The target is PurS, a subunit of phosphoribosylformylglycinamidine synthase from Companilactobacillus.

Target sequence (residues unprefixed): MKLVKVYVTLKDSVLDAQGEAIKSAINTMGYNQLTGVHMGKYFELNFSEDYENLEHDVDAICDELLANPNIETYHYEITEEA

Starting antibody Fv (heavy chain H:, light chain L:, each numbered sequentially): VH: EVQLVESGGGLVQPGGSLRLSCAASGFTDGPQPMSWVRQAPGKGPEWVANIGRYGIKTHYVDSVKGRFTISRDNAKNSLYLQMNSLRAEDTAVYYCARFDYDTGTLDYWGQGTLVTVSS VL: DIQMTQSPSSLSASVGDRVTVTCRASEFILNVLNWYQQKPGKAPKVLIYAADKLQSGVPSRFSGSGSGTDFTLTISSLQPEDFATYYCQQTFSQRLTFGQGTKLEIK

This is the structural model for those sequences.
Amino acid sequence: MKLVKVYVTLKDSVLDAQGEAIKSAINTMGYNQLTGVHMGKYFELNFSEDYENLEHDVDAICDELLANPNIETYHYEITEEA
Amino acid sequence: EVQLVESGGGLVQPGGSLRLSCAASGFTDGPQPMSWVRQAPGKGPEWVANIGRYGIKTHYVDSVKGRFTISRDNAKNSLYLQMNSLRAEDTAVYYCARFDYDTGTLDYWGQGTLVTVSS
Amino acid sequence: DIQMTQSPSSLSASVGDRVTVTCRASEFILNVLNWYQQKPGKAPKVLIYAADKLQSGVPSRFSGSGSGTDFTLTISSLQPEDFATYYCQQTFSQRLTFGQGTKLEIK
Repeated sequence: MKLVKVYVTLKDSVLDAQGEAIKSAINTMGYNQLTGVHMGKYFELNFSEDYENLEHDVDAICDELLANPNIETYHYEITEEA
Repeated sequence: EVQLVESGGGLVQPGGSLRLSCAASGFTDGPQPMSWVRQAPGKGPEWVANIGRYGIKTHYVDSVKGRFTISRDNAKNSLYLQMNSLRAEDTAVYYCARFDYDTGTLDYWGQGTLVTVSS
Repeated sequence: DIQMTQSPSSLSASVGDRVTVTCRASEFILNVLNWYQQKPGKAPKVLIYAADKLQSGVPSRFSGSGSGTDFTLTISSLQPEDFATYYCQQTFSQRLTFGQGTKLEIK
């Protein structure tokens, strides 16, 4: 089994309105040294052990389905069993 | 240096078809998302369609959906727009443009190719 | 689709003037709003991205502001070469849309 962990977040240049709202709520609870909140999406993709072209196809799936590349960035970690 | 060159425009009757091409060169980070943008005489630009860097995901403005098909051939560094069932309101200069991930803009445009749909 | 409405449609100003043009989105688009300049016979050129960030090579007299639905492009001191039409564009959605433009004429 090949496991790919995918992390999708907003680009640094894009205003994270939801993260700012959550930051404000946490500050209101008394946690005033929290200076930022960034929200994202997490995916786990499971592939058969003999999957070929994994890196190409994972990047295509991230770029064209899992993320909106206009406003989001992604990175992924491919884990393989020896 | 990034260069985009459109071709395939011309005069066509309503109901006709045309295929536009865009030859891309100078991309240093491999294929990038691409768009077709049109501009009717005296009007502003109108985004028509786009396609992801791998050629899988596409989007279209509603007025062309079902009539136009965007595609790409990354081995040839080429972008295409198949235009079917053409209407007079499709008359415009058609640009291909590159989407820049860093800025979220259409940062390079071709010179445009004129499509005229007239009886 | 997200409609982008610019105001004014046109304006005249003198070299050295400070001018402001506005763009309103029909939906909340965060700060994902670009400004383009277009001169006759040329394709549009990027000025501002992410509402307030200056594209490389663009003079510092250009600036942008706003977020949500209301955005502003400002030219702090007009130059003769700033005669052009200006367009806003949202790229928040994968279905990109432009404003109808603001034509700037220099007296």

All structures and binding effects here are computed, not measured.

Problem: What follows from mutating H: isoleucine 56 to leucine and H: lysine 57 to methionine?

Solution: Predicted binding is about unchanged, and the starting design remains the template. Both CDR-H2 positions still pack against Glu64 and make backbone hydrogen bonds with it, so the lysine's charge seems dispensable.

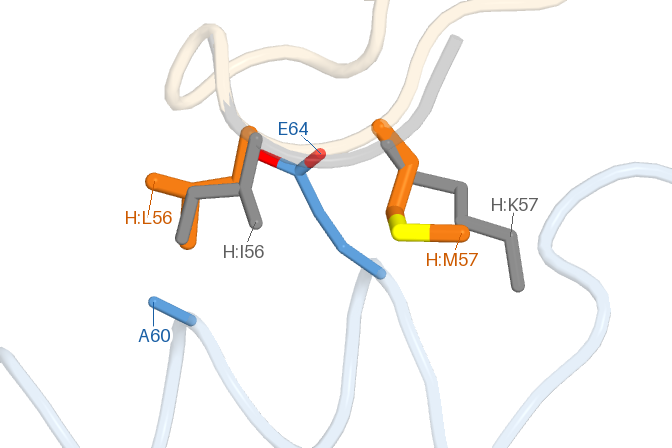
H:Leu56 and H:Met57 appear by Ala60 and Glu64, with old side chains gray, new ones orange and target residues blue. Each close-up shows one of several predicted models, with close polar atoms joined by dashes; the discussion ignores those that don't recur across predictions.

Problem: How does L: valine 32 to isoleucine fare?

Solution: It is a predicted loss and is dropped. Either CDR-L1 residue rests against Val14 and Ile71, so the contacts offer no explanation, though space may be tight.

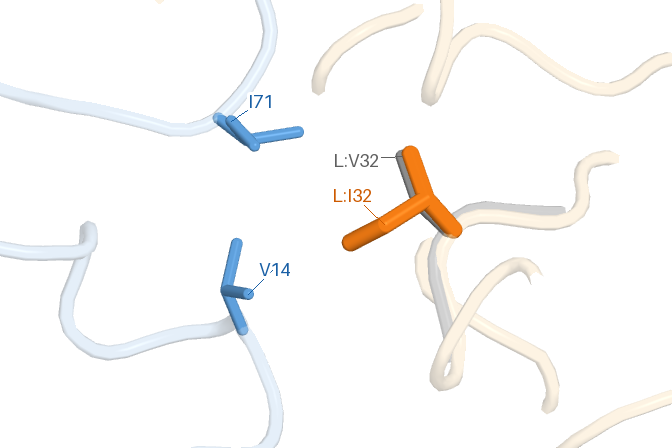
L: valine 32 to isoleucine is shown with Val14 and Ile71.

Problem: What does H: tyrosine 54 to methionine do?

Solution: The candidate is less likely to bind, by the model, and the template stays. Tyrosine lies along the target helix at His56, Asp59, Ala60, Asp63 and Glu64, hydrogen bonding to Asp59. Methionine has neither ring nor hydroxyl and cannot be placed reliably.

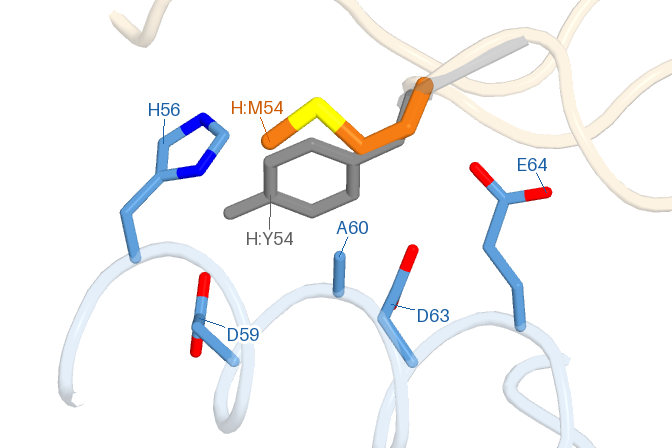
H: tyrosine 54 to methionine is shown with His56, Asp59 and Glu64.

Problem: What about H: tyrosine 101 to asparagine with L: asparagine 31 to methionine?

Solution: This poorer predicted binder is discarded. In the template, H:Tyr101 of CDR-H3 touches Lys11, Asp63 and Pro69, while L:Asn31 hydrogen bonds to the backbone of Ser13 and Leu15. The new arrangement is uncertain, and either mutation could be responsible.

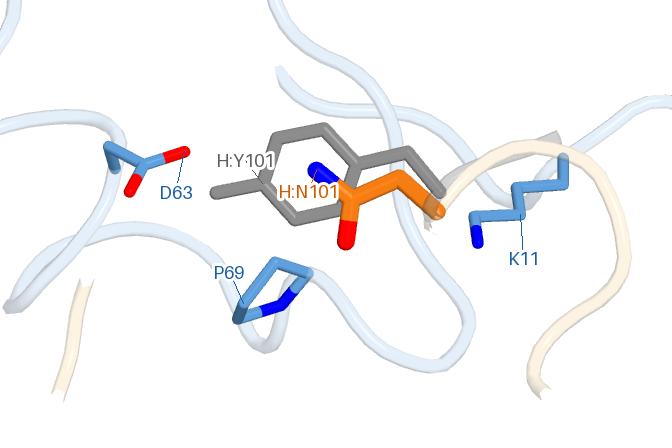
H: tyrosine 101 to asparagine is shown with Lys11, Asp63 and Pro69.

Problem: What happens with H: proline 33 to isoleucine and H: glycine 104 to serine?

Solution: A predicted gain makes this the template. Neither old residue held a steady contact. Now H:Ile33 in CDR-H1 packs on Pro69, and H:Ser104 in CDR-H3 hydrogen bonds to Lys11 and the Asn70 backbone. H:Tyr101 trades its Asp63 bond for bonds to Thr73 and the Glu72 backbone. Either mutation, or both, may help.

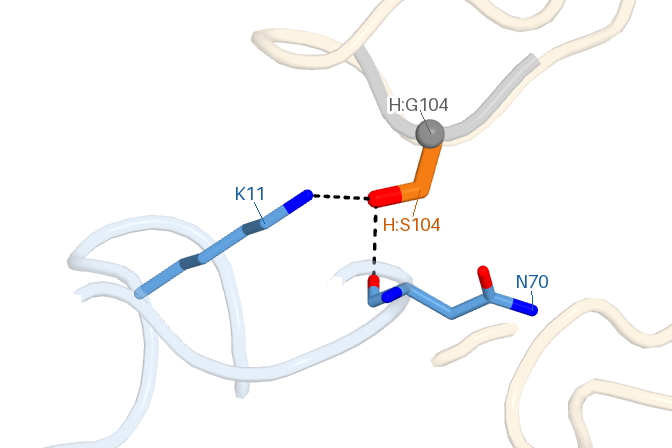
H: glycine 104 to serine is shown with Lys11 and Asn70.

Problem: How do H: tyrosine 54 to asparagine and H: isoleucine 56 to glutamate fare?

Solution: They are computed to be strongly unfavorable and are dropped. The model finds no dependable placement. Losing the ring and bringing negative charge toward Glu64 could both hurt.

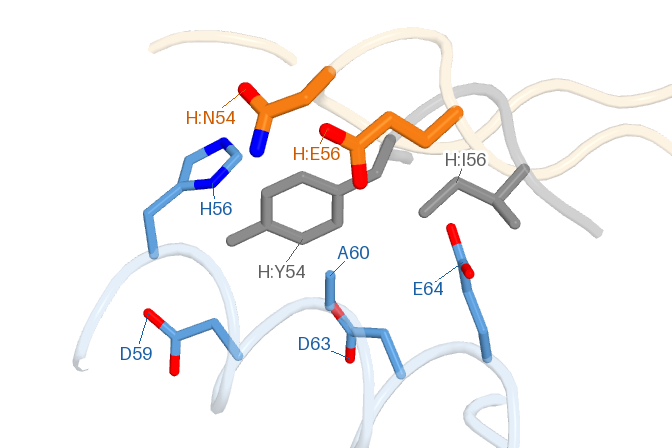
H:Asn54 and H:Glu56 are shown with Asp59, Ala60 and Glu64.

Problem: What about H: tyrosine 54 to alanine with L: asparagine 31 to serine?

Solution: The predicted loss is large, so the template stands. The binding geometry is unresolved, but these smaller side chains probably cover less of the helix and the Ser13 to Leu15 loop.

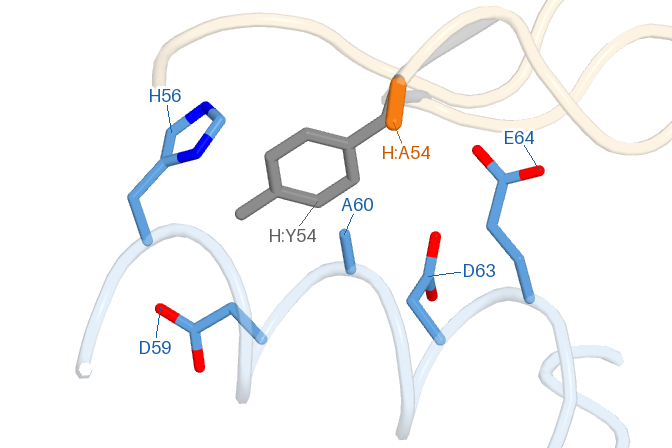
H: tyrosine 54 to alanine is shown with His56, Asp59 and Ala60.

Problem: What does H: isoleucine 56 to leucine do alone?

Solution: The model sees little difference, and isoleucine stays. Both isomers give the same packing and backbone bond with Glu64.

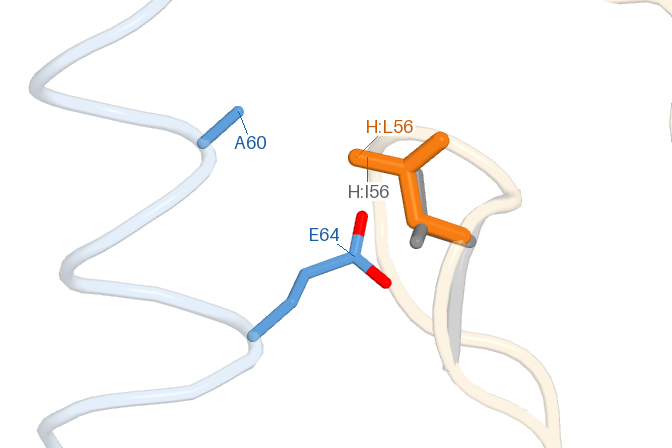
H: isoleucine 56 to leucine is shown with Ala60 and Glu64.

Problem: What follows from H: isoleucine 56 to asparagine and L: glutamine 94 to threonine?

Solution: The candidate is a poorer predicted binder and is set aside. H:Asn56 replaces packing on Glu64 with a hydrogen bond, and H:Lys57 loses its backbone bond there. In CDR-L3, L:Thr94 leaves Asn68 and only grazes Asn70. Lost packing at either site may matter.

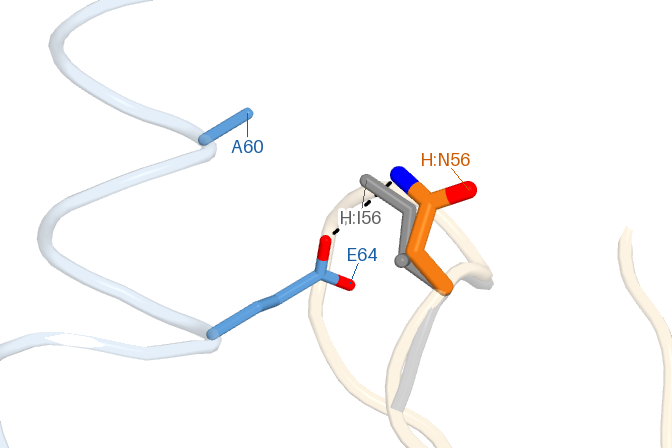
H: isoleucine 56 to asparagine is shown with Ala60 and Glu64.

Problem: How do L: alanine 50 to threonine and L: phenylalanine 92 to valine fare?

Solution: The pair is computed to be favorable and enters the template. L:Thr50 in CDR-L2 packs on Ser13, which alanine only brushed. L:Val92 keeps the backbone bond to Asn68 and the packing on Ile71, suggesting that a ring is unnecessary. The credit cannot be divided.

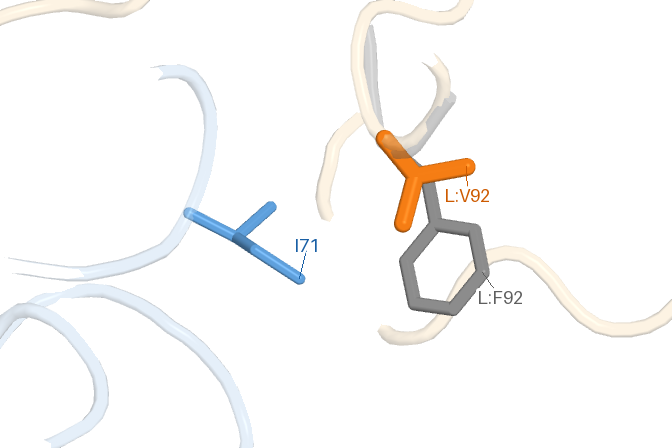
L: phenylalanine 92 to valine is shown with Ile71.

Problem: What happens with H: tyrosine 54 to arginine and L: threonine 50 to leucine?

Solution: A predicted loss leaves the template unchanged. H:Arg54 forms salt bridges with Asp59 and Asp63 but no longer packs on His56 or Glu64. Neighboring H:Arg53 loses its bonds to Asp59 and Tyr74, so the arginines may compete. L:Leu50 scarcely meets Ser13.

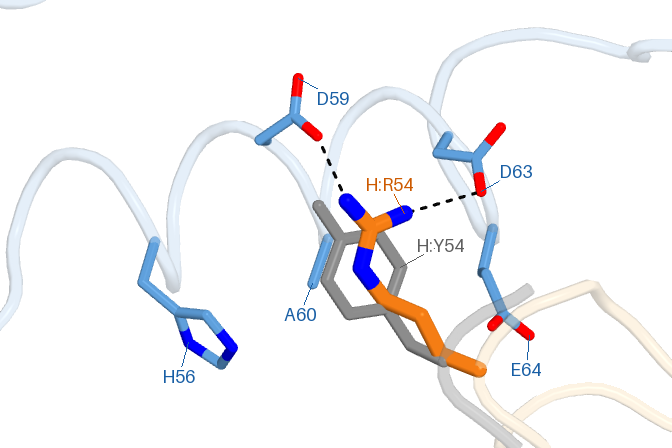
H: tyrosine 54 to arginine is shown with His56, Asp59 and Asp63.

Problem: What about H: lysine 57 to tyrosine with H: tyrosine 101 to tryptophan?

Solution: By the model, this candidate is less likely to bind, and it is dropped. H:Tyr57 adds packing on Leu65, but H:Trp101 lacks the hydrogen bonds to Glu72 and Thr73, which may outweigh it.

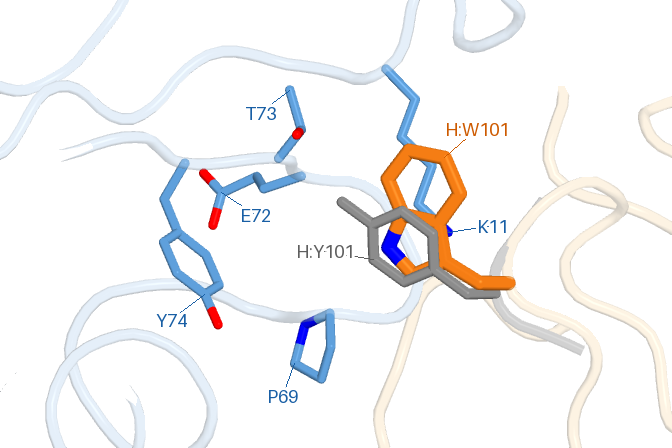
H: tyrosine 101 to tryptophan is shown with Lys11, Glu72 and Thr73.

Problem: What does H: phenylalanine 99 to glutamine do?

Solution: It gives a better predicted binder, which becomes the template. This CDR-H3 position now hydrogen bonds to Asn70 instead of packing on it, so an amide seems to suit the target's amide. H:Ser104 gains packing on Asn70 and L:Gln94 on Pro69, although the bonds from H:Tyr101 to Glu72 and H:Ser104 to Lys11 disappear.

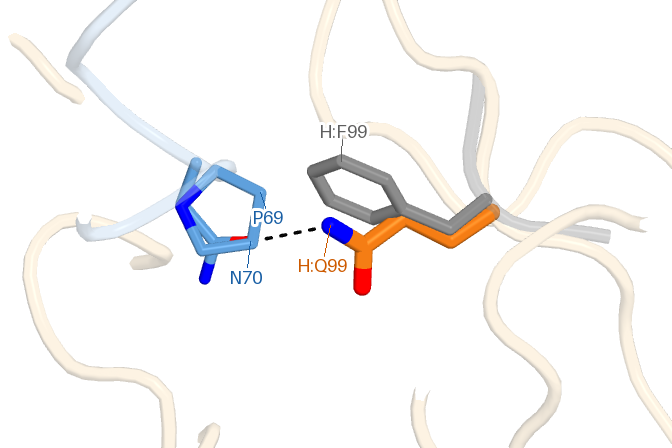
H: phenylalanine 99 to glutamine is shown with Pro69 and Asn70.

Problem: How do H: glutamine 99 to glutamate and H: serine 104 to glutamate fare?

Solution: The result is a large predicted loss, and neither is kept. H:Glu104 forms a salt bridge with Lys11, but both positions lose their hydrogen bonds to Asn70. These carboxylates cannot donate hydrogen bonds and may repel each other.

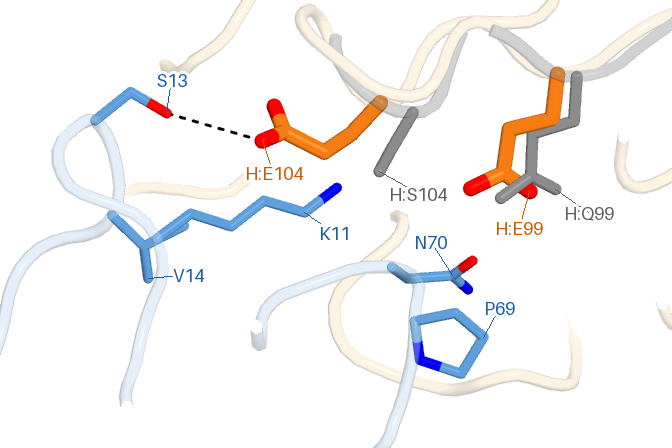
H:Glu99 and H:Glu104 are shown with Lys11 and Asn70.

Problem: What follows from H: glycine 52 to arginine and L: leucine 30 to tryptophan?

Solution: This much poorer predicted binder is discarded. Both old residues only skimmed the target. H:Arg52 in CDR-H2 bonds to the backbone of Asp63 and Ala67, and L:Trp30 in CDR-L1 packs on Leu15. However, H:Lys57, H:Tyr101 and L:Phe28 lose packing, perhaps because the added bulk displaces them.

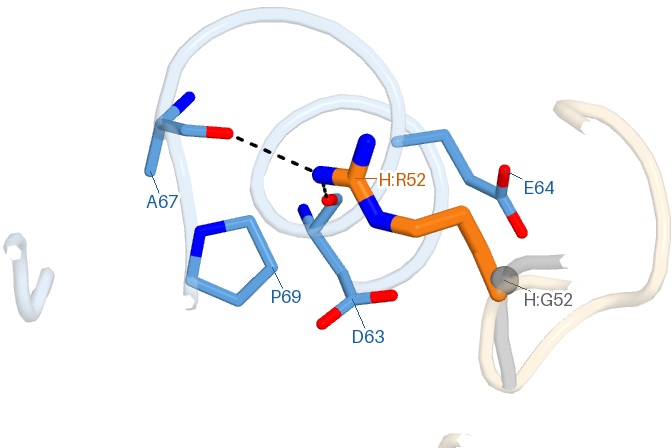
H: glycine 52 to arginine is shown with Asp63, Glu64 and Ala67.

Problem: What about H: tyrosine 101 to arginine with L: leucine 96 to glutamine?

Solution: The computed effect is roughly neutral, and the template holds. H:Arg101 keeps the backbone bond to Lys11 and exchanges Thr73 for a salt bridge with Asp63 and a hydrogen bond to Tyr74. L:Gln96 in CDR-L3 loses a faint touch on Asn70, and H:Ser104 loses its bond there. The changes seem to balance.

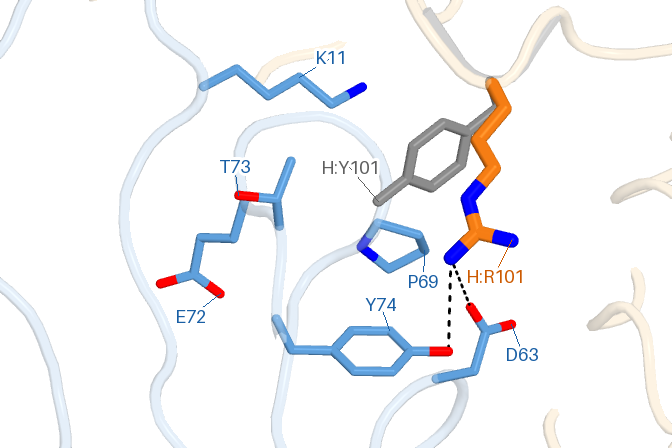
H: tyrosine 101 to arginine is shown with Asp63, Thr73 and Tyr74.

Problem: What happens with H: lysine 57 to tryptophan and L: leucine 30 to tyrosine?

Solution: They are computed to be highly unfavorable and are dropped. H:Trp57 keeps the Glu64 contacts and L:Tyr30 packs on Leu15, but the light chain loses packing on Ala17, Asn68 and Ile71. The new rings may shift its seating.

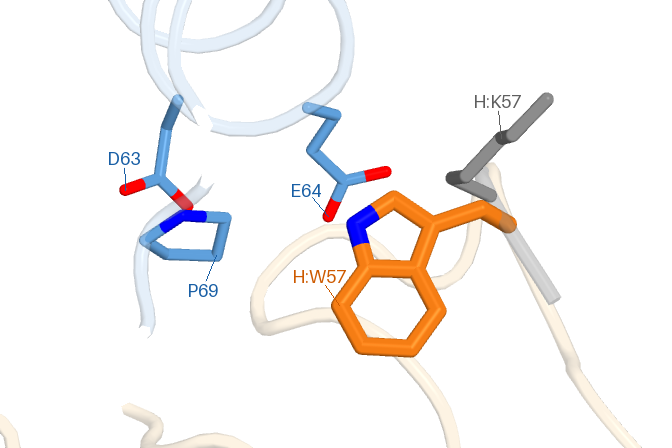
H: lysine 57 to tryptophan is shown with Asp63, Glu64 and Pro69.

The best design carries H:Ile33, H:Gln99, H:Ser104, L:Thr50 and L:Val92. It is a far better predicted binder than the start, with a confidently modelled interface.

Final sequence: VH: EVQLVESGGGLVQPGGSLRLSCAASGFTDGPQIMSWVRQAPGKGPEWVANIGRYGIKTHYVDSVKGRFTISRDNAKNSLYLQMNSLRAEDTAVYYCARQDYDTSTLDYWGQGTLVTVSS VL: DIQMTQSPSSLSASVGDRVTVTCRASEFILNVLNWYQQKPGKAPKVLIYTADKLQSGVPSRFSGSGSGTDFTLTISSLQPEDFATYYCQQTVSQRLTFGQGTKLEIK

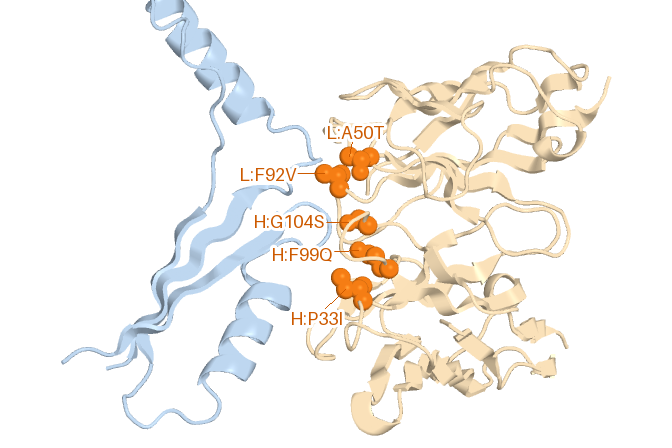
The final complex shows the target in pale blue, the binder in pale orange and the mutated side chains as orange spheres.

Along the target's acidic helix, the predictions favor H:Arg53 pairing with Asp59 and Asp63, tyrosine at H:54, and isoleucine or leucine at H:56, with the CDR-H2 backbone bonding to Glu64. At the Asn68 to Ile71 loop, they favor neutral hydrogen bonders at H:99 and H:104, aliphatic packing from H:Ile33, L:Val32 and L:Val92, and the reach of L:Gln94. The Lys11 to Leu15 loop appears suited to L:Asn31, L:Thr50 and a large polar side chain at H:101, tyrosine or possibly arginine.

The predictions argue against replacing H:Tyr54 or enlarging L:Val32. On the evidence of paired mutations only, they also disfavor glutamates at H:56, H:99 and H:104, arginine at H:52, and aromatics at H:57 or L:30. A new salt bridge does not ensure a predicted gain when existing contacts are lost.